# Reshaping a two-helix interface on a bacterial EIIA protein

Target, the ascorbate-specific PTS system EIIA component from Bacilli: MLSKLIGNNAIQLNVEAYNWEEAIYKAAKPLLESNKVTERYVEKVVQIAKETGPYIVIAKHIALPHAPSEYGALESSLSITVLNQSVEFGNQANDPVKYLFFLSATDSTSHLSALANLVELMEDETFLSLLDTSNNSSEILDYIKNMETN

Binder, the starting 78-residue minibinder: DNVVQLNLVRIAIPVLEREYDKVKASDDPDKEERLAILKELIEKLIDIEEKLLETGDDYRPEINEVKDELEDYKEKFN

Here is the predicted structure of the unmutated complex.
Amino acid sequence: MLSKLIGNNAIQLNVEAYNWEEAIYKAAKPLLESNKVTERYVEKVVQIAKETGPYIVIAKHIALPHAPSEYGALESSLSITVLNQSVEFGNQANDPVKYLFFLSATDSTSHLSALANLVELMEDETFLSLLDTSNNSSEILDYIKNMETN
Amino acid sequence: DNVVQLNLVRIAIPVLEREYDKVKASDDPDKEERLAILKELIEKLIDIEEKLLETGDDYRPEINEVKDELEDYKEKFN
């Protein structure tokens, strides 16, 4: 269940970032502060984004920053970050990015489970509209919980 | 769309392949059974990838079956 991966302050609405690297670091911040990932993990995510270009932009306006767990995924966790102004990641088909789903998964089972559940959210136009219009992270979390029980 | 599903599957395949390689290099007493299950799951994901490319249809039910089987695998061997 995705809602169990989302800790306090991990849903960040109306976030200001001027470029993709800053956006990734801001998406990672609640996971760093709660010891879900190491600084090395976040540095590796940024390095992968630089080296492979836009592979972490997985759908229109959506990035899924992630790295292999051995670089410092301490606990399976997720942050959701909605930018107030979209940024370019270099993916011609899917840029600009507005939504970042920063993922930490400690093992292959947790990784695939999170990915499968995220597909449901990323294809949900009502959810994406809620991300754009809400000023209340509890409202976002409640939506995710309701989707998981239905 | 199926673009999200395709990208998910393309991320998941190497994740499972790394697990397969770790088990193969291990001295786990359940090694043969674990490798057989992981191989089947990898093959299912590859088949789903091919079908997504060929048809563009929705394969979320099949992706969720692989997820459920991997969760059963973790419970059995963890």
């Amino acid at each position: 269940m995705l809602s169990k991966l989302i800790g306090n302050n991990a849903i960040q609405l109306n976030v200001e970032a001027y470029n993709w690297e800053e956006a990734i670091y801001k998406a990672a911040k609640p996971l760093l502060e709660s010891n879900k990932v190491t600084e090395r993990y976040v540095e590796k995510v940024v390095q992968i984004a630089k080296e492979t270009g836009p592979y972490i932009v997985i759908a229109k306006h959506i990035a899924l920053p992630h790295a292999p767990s051995e670089y410092g995924a301490l606990e399976s966790s997720l942050s959701i970050t909605v930018l107030n102004q979209s940024v370019e990641f270099g993916n011609q088909a899917n840029d600009p990015v507005k939504y970042l789903f920063f993922l930490s998964a400690t093992d292959s089972t947790s990784h695939l489970s999170a990915l499968a559940n995220l597909v449901e959210l990323m294809e949900d136009e009502t959810f994406l509209s809620l991300l754009d219009t809400s000023n209340n992270s509890s409202e976002i979390l409640d939506y995710i919980k309701n989707m998981e029980t239905n | 769309d199926n673009v999200v599903q395709l990208n998910l599957v393309r991320i998941a395949i190497p994740v499972l392949e790394r697990e397969y390689d770790k088990v193969k290099a291990s001295d786990d007493p359940d090694k043969e059974e674990r490798l057989a299950i992981l191989k089947e799951l990898i093959e299912k994901l590859i088949d789903i990838e091919e079908k997504l490319l060929e048809t563009g249809d929705d394969y979320r039910p099949e992706i969720n079956e692989v997820k459920d089987e991997l969760e059963d695998y973790k419970e059995k061997f963890n």

## The site and the starting contacts

The target takes part in the phosphate relay that brings ascorbate into bacterial cells. The site is mostly helical, running from Ser108 to Glu123, with loop residues Ile58, Ala59, Leu64, His66 and Asp107 at its edges. It offers an apolar strip (Leu112, Leu115, Ala116, Val119, Met122) bordered by polar and charged groups.

The binder meets it with helices 1 and 3. From helix 1, Val4, Leu8, Ile11 and Val15 lie against the target, while the side chain of Asn7 hydrogen-bonds to the backbone of Ile58. From helix 3, Leu70 covers Thr109 and Leu112, Arg60 forms salt bridges with Glu120 and Glu123, and Lys74 forms one with Asp107. Lys67 and Glu71 hydrogen-bond to Asn117 and Ser113.

Every structure and every change in binding described here is a model's prediction; none has been observed in an experiment. Each design alters the best one so far, called the parent.

## Leucine 70 and the middle of helix 1

The first design changes leucine 70 to histidine. In the parent, Leu70 sits in helix 3 against the target's Thr109 and Leu112. The model rates the new design less likely to bind, so the parent stays. It offers no trustworthy placement for His70, so the new contacts are unknown; a likely reason is that a polar ring suits Leu112 less well than an apolar chain.

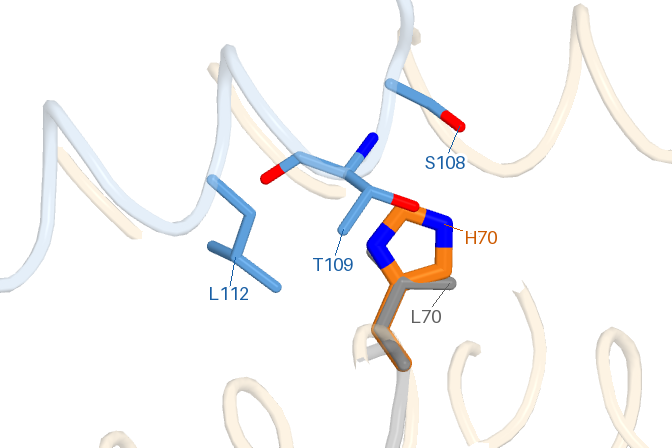
Leucine 70 to histidine, with the old side chain in gray, the new one in orange and the target's Ser108, Thr109 and Leu112 in blue, laid onto the parent's pose. Here and below, any dashes link polar atoms that lie close in one sampled model; the description keeps to bonds found in a majority of the models.

The second design moves to helix 1 and changes isoleucine 11 to leucine. Ile11 touches the target's His66 and Leu115. Predicted binding is essentially unchanged, and the parent is kept. Leu11 still meets His66 but not Leu115. Nearby, Val4 trades Met122 for Ala59, Arg60 no longer lies against Val119, and Lys74 gains a hydrogen bond to Ser110. The two side chains are equally large and equally apolar, which probably explains the tie.

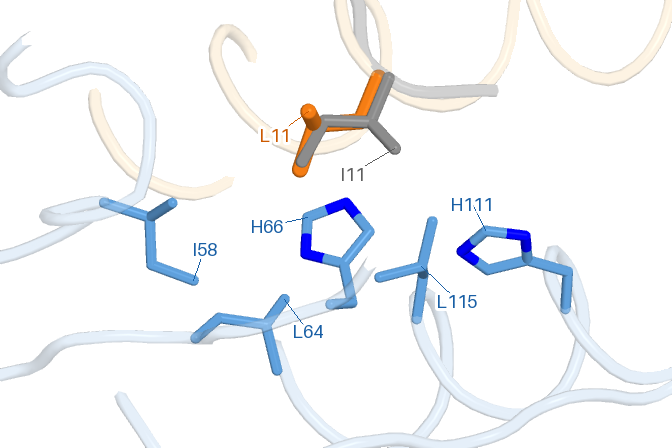
Isoleucine 11 to leucine, near the target's His66, Leu115 and Ile58.

Another design carries two replacements: leucine 8 to proline and leucine 70 to isoleucine. Leu8, in helix 1, covers Leu115, Ala116 and Val119; Leu70 has the contacts already described. By the model this pair is much less likely to bind, and the parent stands. Neither new residue can be placed with confidence. Proline tends to disrupt a helix, so it is the natural suspect, but this design can't separate the two changes.

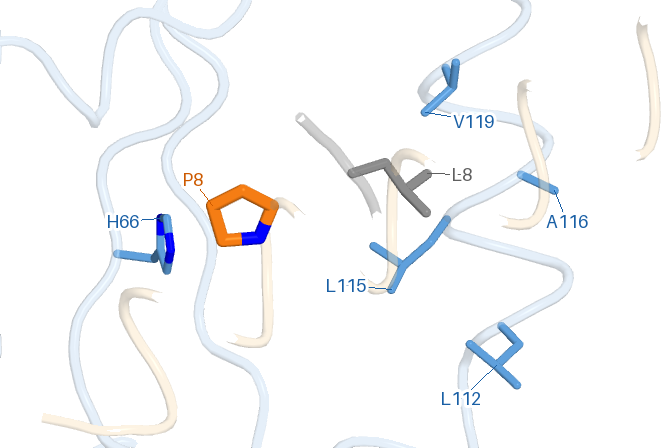
Leucine 8 to proline, facing the target's Leu115, Ala116 and Val119.

Isoleucine 63 to threonine comes next. Ile63, in helix 3, only grazes the target's Ala116. The model sees no real difference, and the parent remains. Thr63 makes the same light contact, while Leu8 shifts from Ala116 to Ile58. A side chain that contributes little contact can probably be changed at little cost.

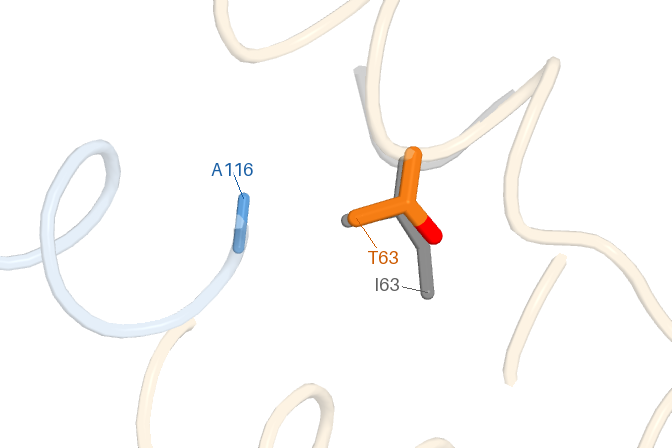
Isoleucine 63 to threonine, beside the target's Ala116.

The next design returns to leucine 70, now replaced by tryptophan. The old side chain again rests on Thr109 and Leu112. The result is a predicted loss, and the parent is retained. Trp70 has no reliable placement. It is apolar enough for Leu112, so its much greater size is the likelier problem.

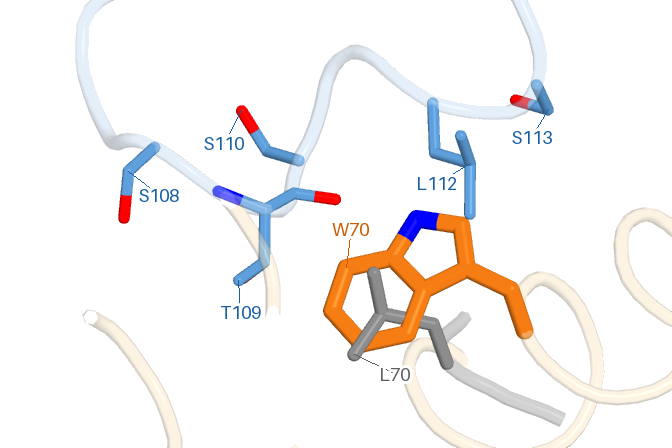
Leucine 70 to tryptophan, near the target's Thr109, Leu112 and Ser113.

## The valine 4 and arginine 60 end

Two replacements in helix 1 are made together: valine 4 to alanine and glutamate 19 to isoleucine. Val4 packs against Val119, Met122 and Glu123, while Glu19 lies only lightly against Ser108. The design is much less likely to bind, by the model, and is not carried forward. Neither new side chain is placed with confidence. Alanine offers less apolar surface to Val119 and Met122, which may contribute, though the share of each change is unknown.

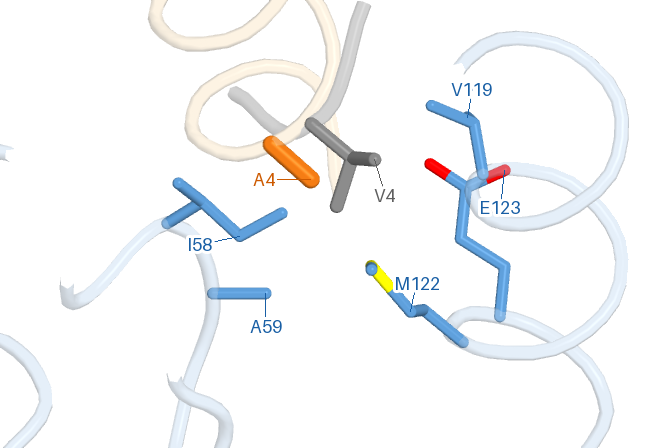
Valine 4 to alanine, near the target's Val119, Met122 and Glu123.

Arginine 60 to valine removes a charge from helix 3. Arg60 forms salt bridges with the target's Glu120 and Glu123 and lies against Val119. Even so, predicted binding barely moves, and the parent stays. Val60 rests on Glu120, and Leu8 moves from Ala116 to Ile58. The binder's Gln5 now packs against Glu123 and hydrogen-bonds to it, which may partly make up for the lost charge pairs.

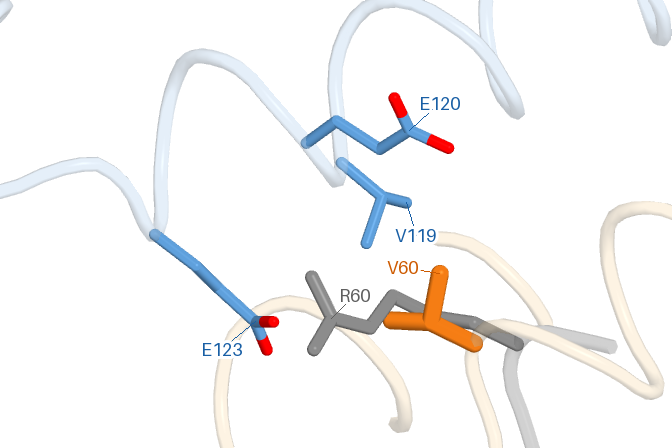
Arginine 60 to valine, beside the target's Val119, Glu120 and Glu123.

A further design combines glutamine 5 to isoleucine with leucine 70 to isoleucine. Gln5 only brushes Val119 and Glu123; Leu70 covers Thr109 and Leu112. The model calls it even, so the parent is unchanged. Ile5 packs on Glu123, and Ile70 keeps Leu112 but loses Thr109. Val15 and Leu16 gain Leu112, Leu8 exchanges Leu115 and Ala116 for Ile58, and Val4 leaves Val119. Isoleucine 70 keeps the apolar character and size of leucine, which fits the small effect.

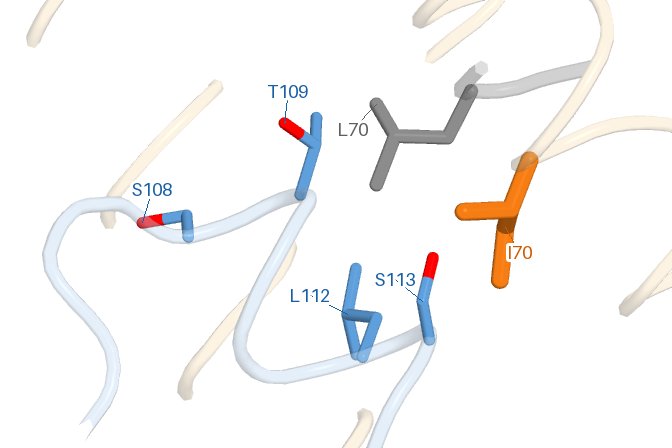
Leucine 70 to isoleucine, near the target's Thr109 and Leu112.

Leucine 8 to isoleucine is tried alone. Leu8 sits on Leu115, Ala116 and Val119. This design is more likely to bind, by the model, and becomes the new parent. Ile8 keeps Leu115 and Val119 but gives up Ala116. Meanwhile Gln5 packs on and hydrogen-bonds to Glu123, and Ala12 reaches Leu112. Since the two side chains are the same size, the gain may come from these neighbors, though the contacts don't settle it.

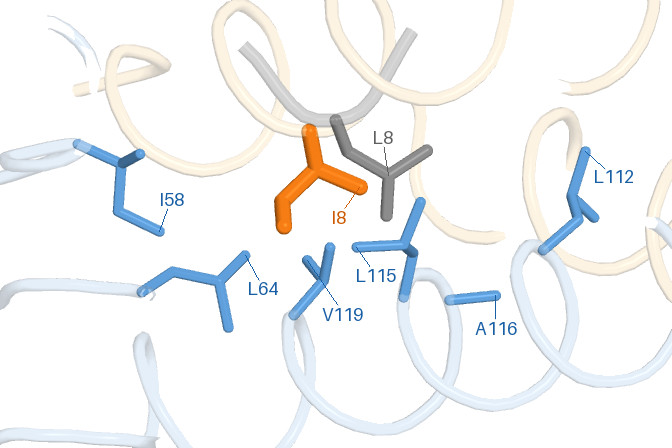
Leucine 8 to isoleucine, near the target's Leu115, Ala116 and Val119.

## The strip around leucine 112 and leucine 115

The next design changes alanine 12 to aspartate and glutamate 71 to leucine. Ala12, in helix 1, packs on Leu112; Glu71, in helix 3, hydrogen-bonds to Ser113. A large predicted loss follows, and the parent stays. The new contacts can't be read with confidence. A negative charge beside Leu112 is a plausible cause, but the leucine at 71 may matter too.

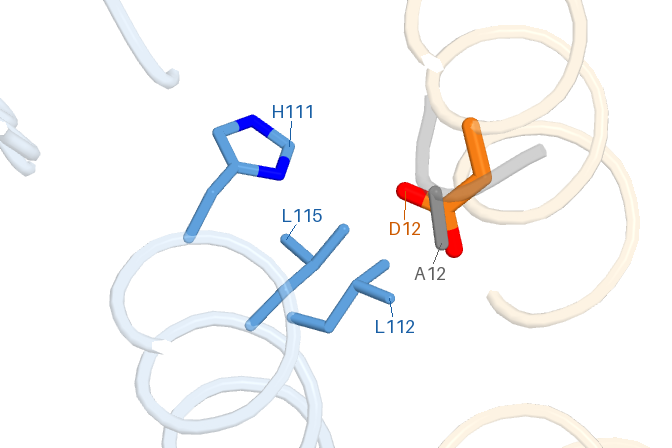
Alanine 12 to aspartate, near the target's Leu112, His111 and Leu115.

Leucine 70 to histidine is now repeated in the new parent, where Leu70 still covers Thr109 and Leu112. Here the design is much less likely to bind, by the model, and is dropped. Once more His70 lacks a dependable placement, and its polarity beside Leu112 remains the likely difficulty.

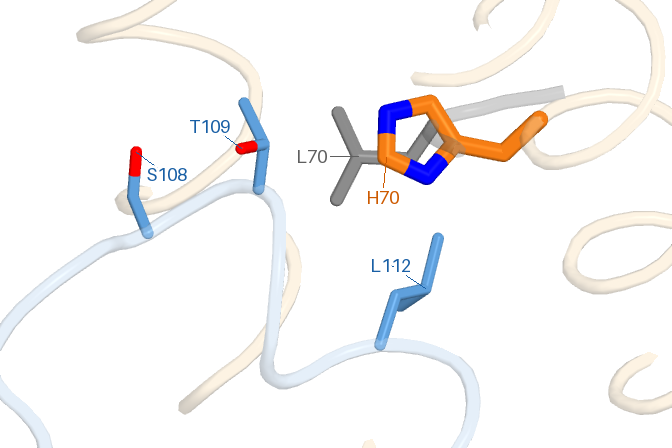
Leucine 70 to histidine in the new parent, near the target's Ser108, Thr109 and Leu112.

Two helix 1 residues then become glutamine: isoleucine 11 and valine 15. Ile11 touches His66 and Leu115. Val15 packs on Ser108 and His111, and its backbone hydrogen-bonds to Ser108. The model predicts a large loss, leaving the parent in place. Neither glutamine is placed reliably. Replacing two apolar side chains with polar ones probably weakens the packing, though the design can't say which matters more.

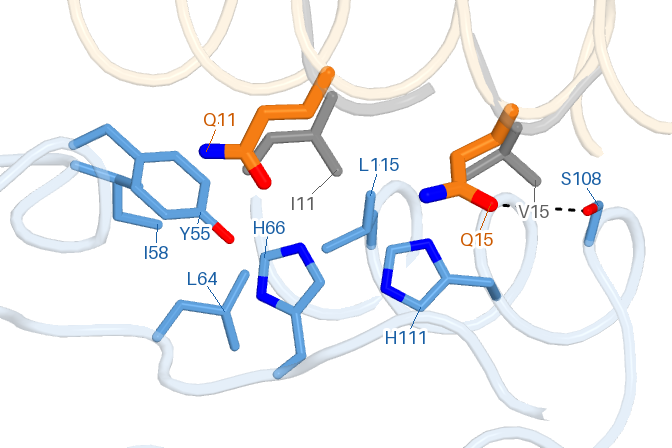
Isoleucine 11 and valine 15 to glutamine, near the target's His66, Ser108, His111 and Leu115.

Another pair joins valine 4 to isoleucine with isoleucine 63 to leucine. Val4 packs on Val119, Met122 and Glu123; Ile63 packs on Ala116. The outcome is a predicted gain, and this design becomes the parent. Ile4 keeps all its old contacts and adds Ala59, while Leu63 stays on Ala116. The larger apolar side chain at 4 may help, but the credit is shared.

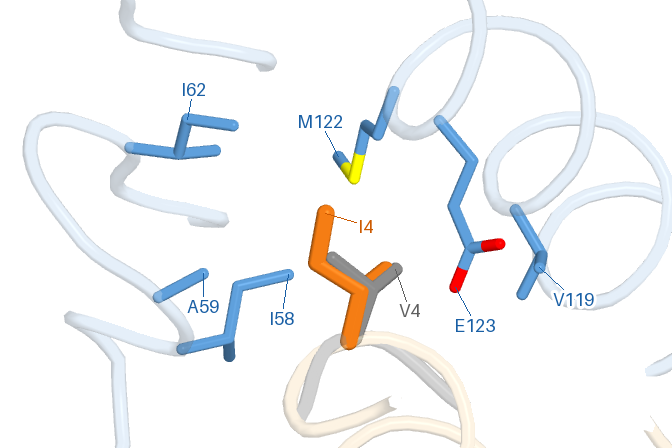
Valine 4 to isoleucine, near the target's Ala59, Val119, Met122 and Glu123.

Leucine 70 to histidine is tested in this parent as well, against the same Thr109 and Leu112. Again the design is much less likely to bind, by the model, and the parent holds. The position of His70 is still uncertain, and the same polarity argument applies.

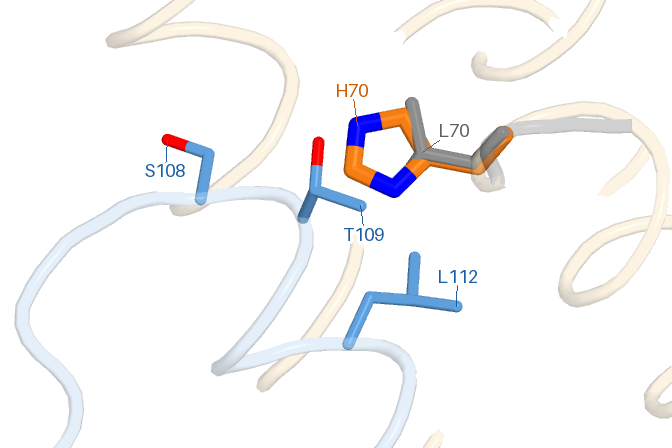
Leucine 70 to histidine, laid onto the parent's pose near the target's Ser108, Thr109 and Leu112.

## Helix 3 beside alanine 116, and the outer edges

Asparagine 64 to histidine alters the face of helix 3 near the target's Glu120, to which Asn64 hydrogen-bonds. The model predicts a large gain, and this design is the new parent. His64 keeps the hydrogen bond to Glu120, adds one to the backbone of Ala116, and packs on Ala116. This comes despite losing Arg60's salt bridge with Glu123 and Lys67's hydrogen bond to Asn117. A ring that can both pack and hydrogen-bond plausibly suits this mixed spot.

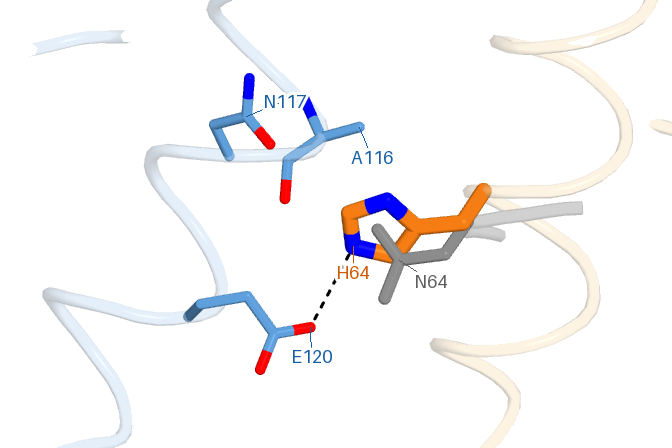
Asparagine 64 to histidine, near the target's Ala116, Asn117 and Glu120.

Proline 61 to alanine changes a helix 3 residue with no steady contact to the target. Predicted binding stays level, and so does the parent. Ala61 makes no steady contact either, consistent with a position outside the interface.

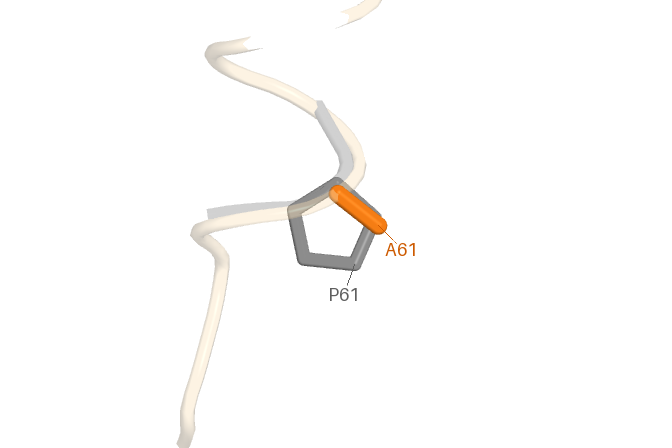
Proline 61 to alanine, with no target residue close enough to be drawn.

Isoleucine 11 to leucine is tried again in the current parent, where Ile11 touches His66 and Leu115. The model finds nothing to choose between them, and the parent is kept. This time Leu11 retains both contacts, as might be expected of an equally large apolar side chain.

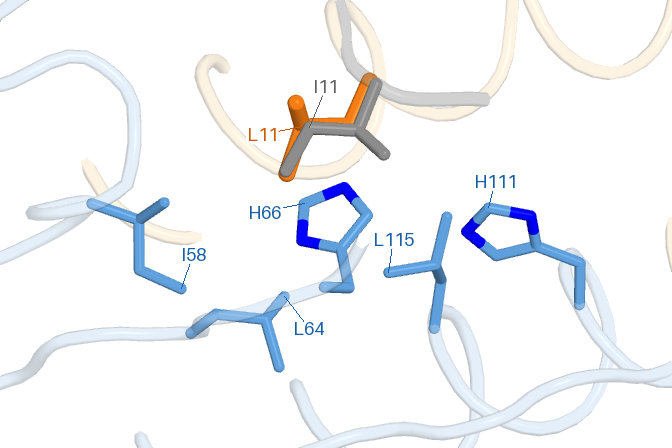
Isoleucine 11 to leucine in the current parent, near the target's His66 and Leu115.

Two charged residues change together: glutamate 19 to lysine and lysine 74 to arginine. Glu19 packs on Ser108; Lys74 forms a salt bridge with Asp107 and lies against Thr109. This design is much less likely to bind, by the model, and the parent stays. Neither new side chain is confidently placed. Arginine keeps the positive charge at 74 while lysine reverses it at 19, but the contacts don't show which change does the harm.

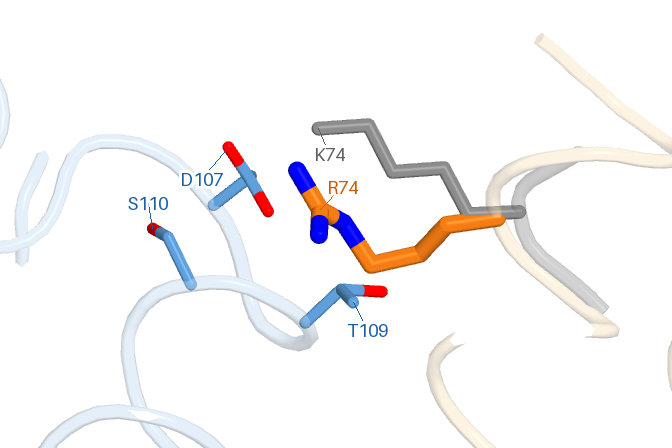
Lysine 74 to arginine, laid onto the parent's pose near the target's Asp107, Thr109 and Ser110.

One more design pairs glutamine 5 to valine with leucine 70 to histidine. Gln5 just grazes Val119 and Glu123, and Leu70 covers Thr109 and Leu112. A predicted loss results, and the parent is retained. Val5 touches the target as lightly as before. His70 is now clearly placed: it packs on Ser108, Thr109 and Leu112 and hydrogen-bonds to Ser108 and Thr109. However, Glu71 loses its hydrogen bond to Ser113 and Lys74 its salt bridge with Asp107, which may outweigh the new contacts.

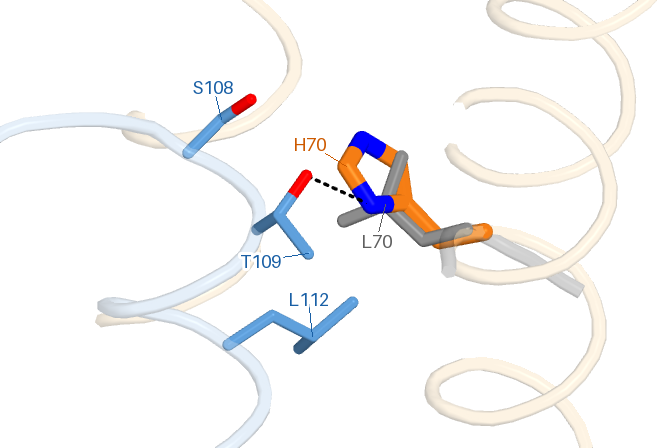
Leucine 70 to histidine, near the target's Ser108, Thr109 and Leu112.

The best design overall is therefore the one with isoleucine 4, isoleucine 8, leucine 63 and histidine 64. By the model, it is much more likely to bind than the starting design.

Best design: DNVIQLNIVRIAIPVLEREYDKVKASDDPDKEERLAILKELIEKLIDIEEKLLETGDDYRPELHEVKDELEDYKEKFN

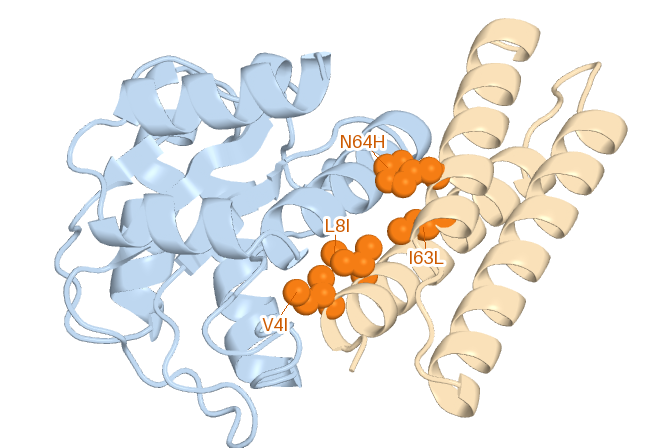
The whole complex, with the target in pale blue, the binder in pale orange and the side chains that differ from the start as orange spheres.

## What this target wants from a binder

The predictions favor an apolar face on helix 1. Isoleucine at 8 does better than leucine, and isoleucine at 4 belongs to a pair that gains. Position 11 takes isoleucine or leucine equally well. Polar or charged replacements at 11, 12 and 15 appear only in pairs that lose heavily, so they are best avoided, with some doubt about each one's share. The same caution applies to proline at 8 and alanine at 4.

On helix 3, position 70 wants a medium-sized apolar side chain against Thr109 and Leu112. Histidine loses in every parent tried, even when it gains hydrogen bonds, and tryptophan loses too. Isoleucine is tolerated in one pair, although another pair containing it fails. Position 64 favors histidine, which serves Ala116 and Glu120 together.

The charged rim is less uniform. Arg60 could be replaced in the starting design without predicted cost, whereas changing Glu19 and Lys74 together is costly. Keeping Lys74 opposite Asp107 and Glu71 opposite Ser113 is the cautious choice. Position 61 seems free to vary, and position 63 tolerates threonine in the starting design.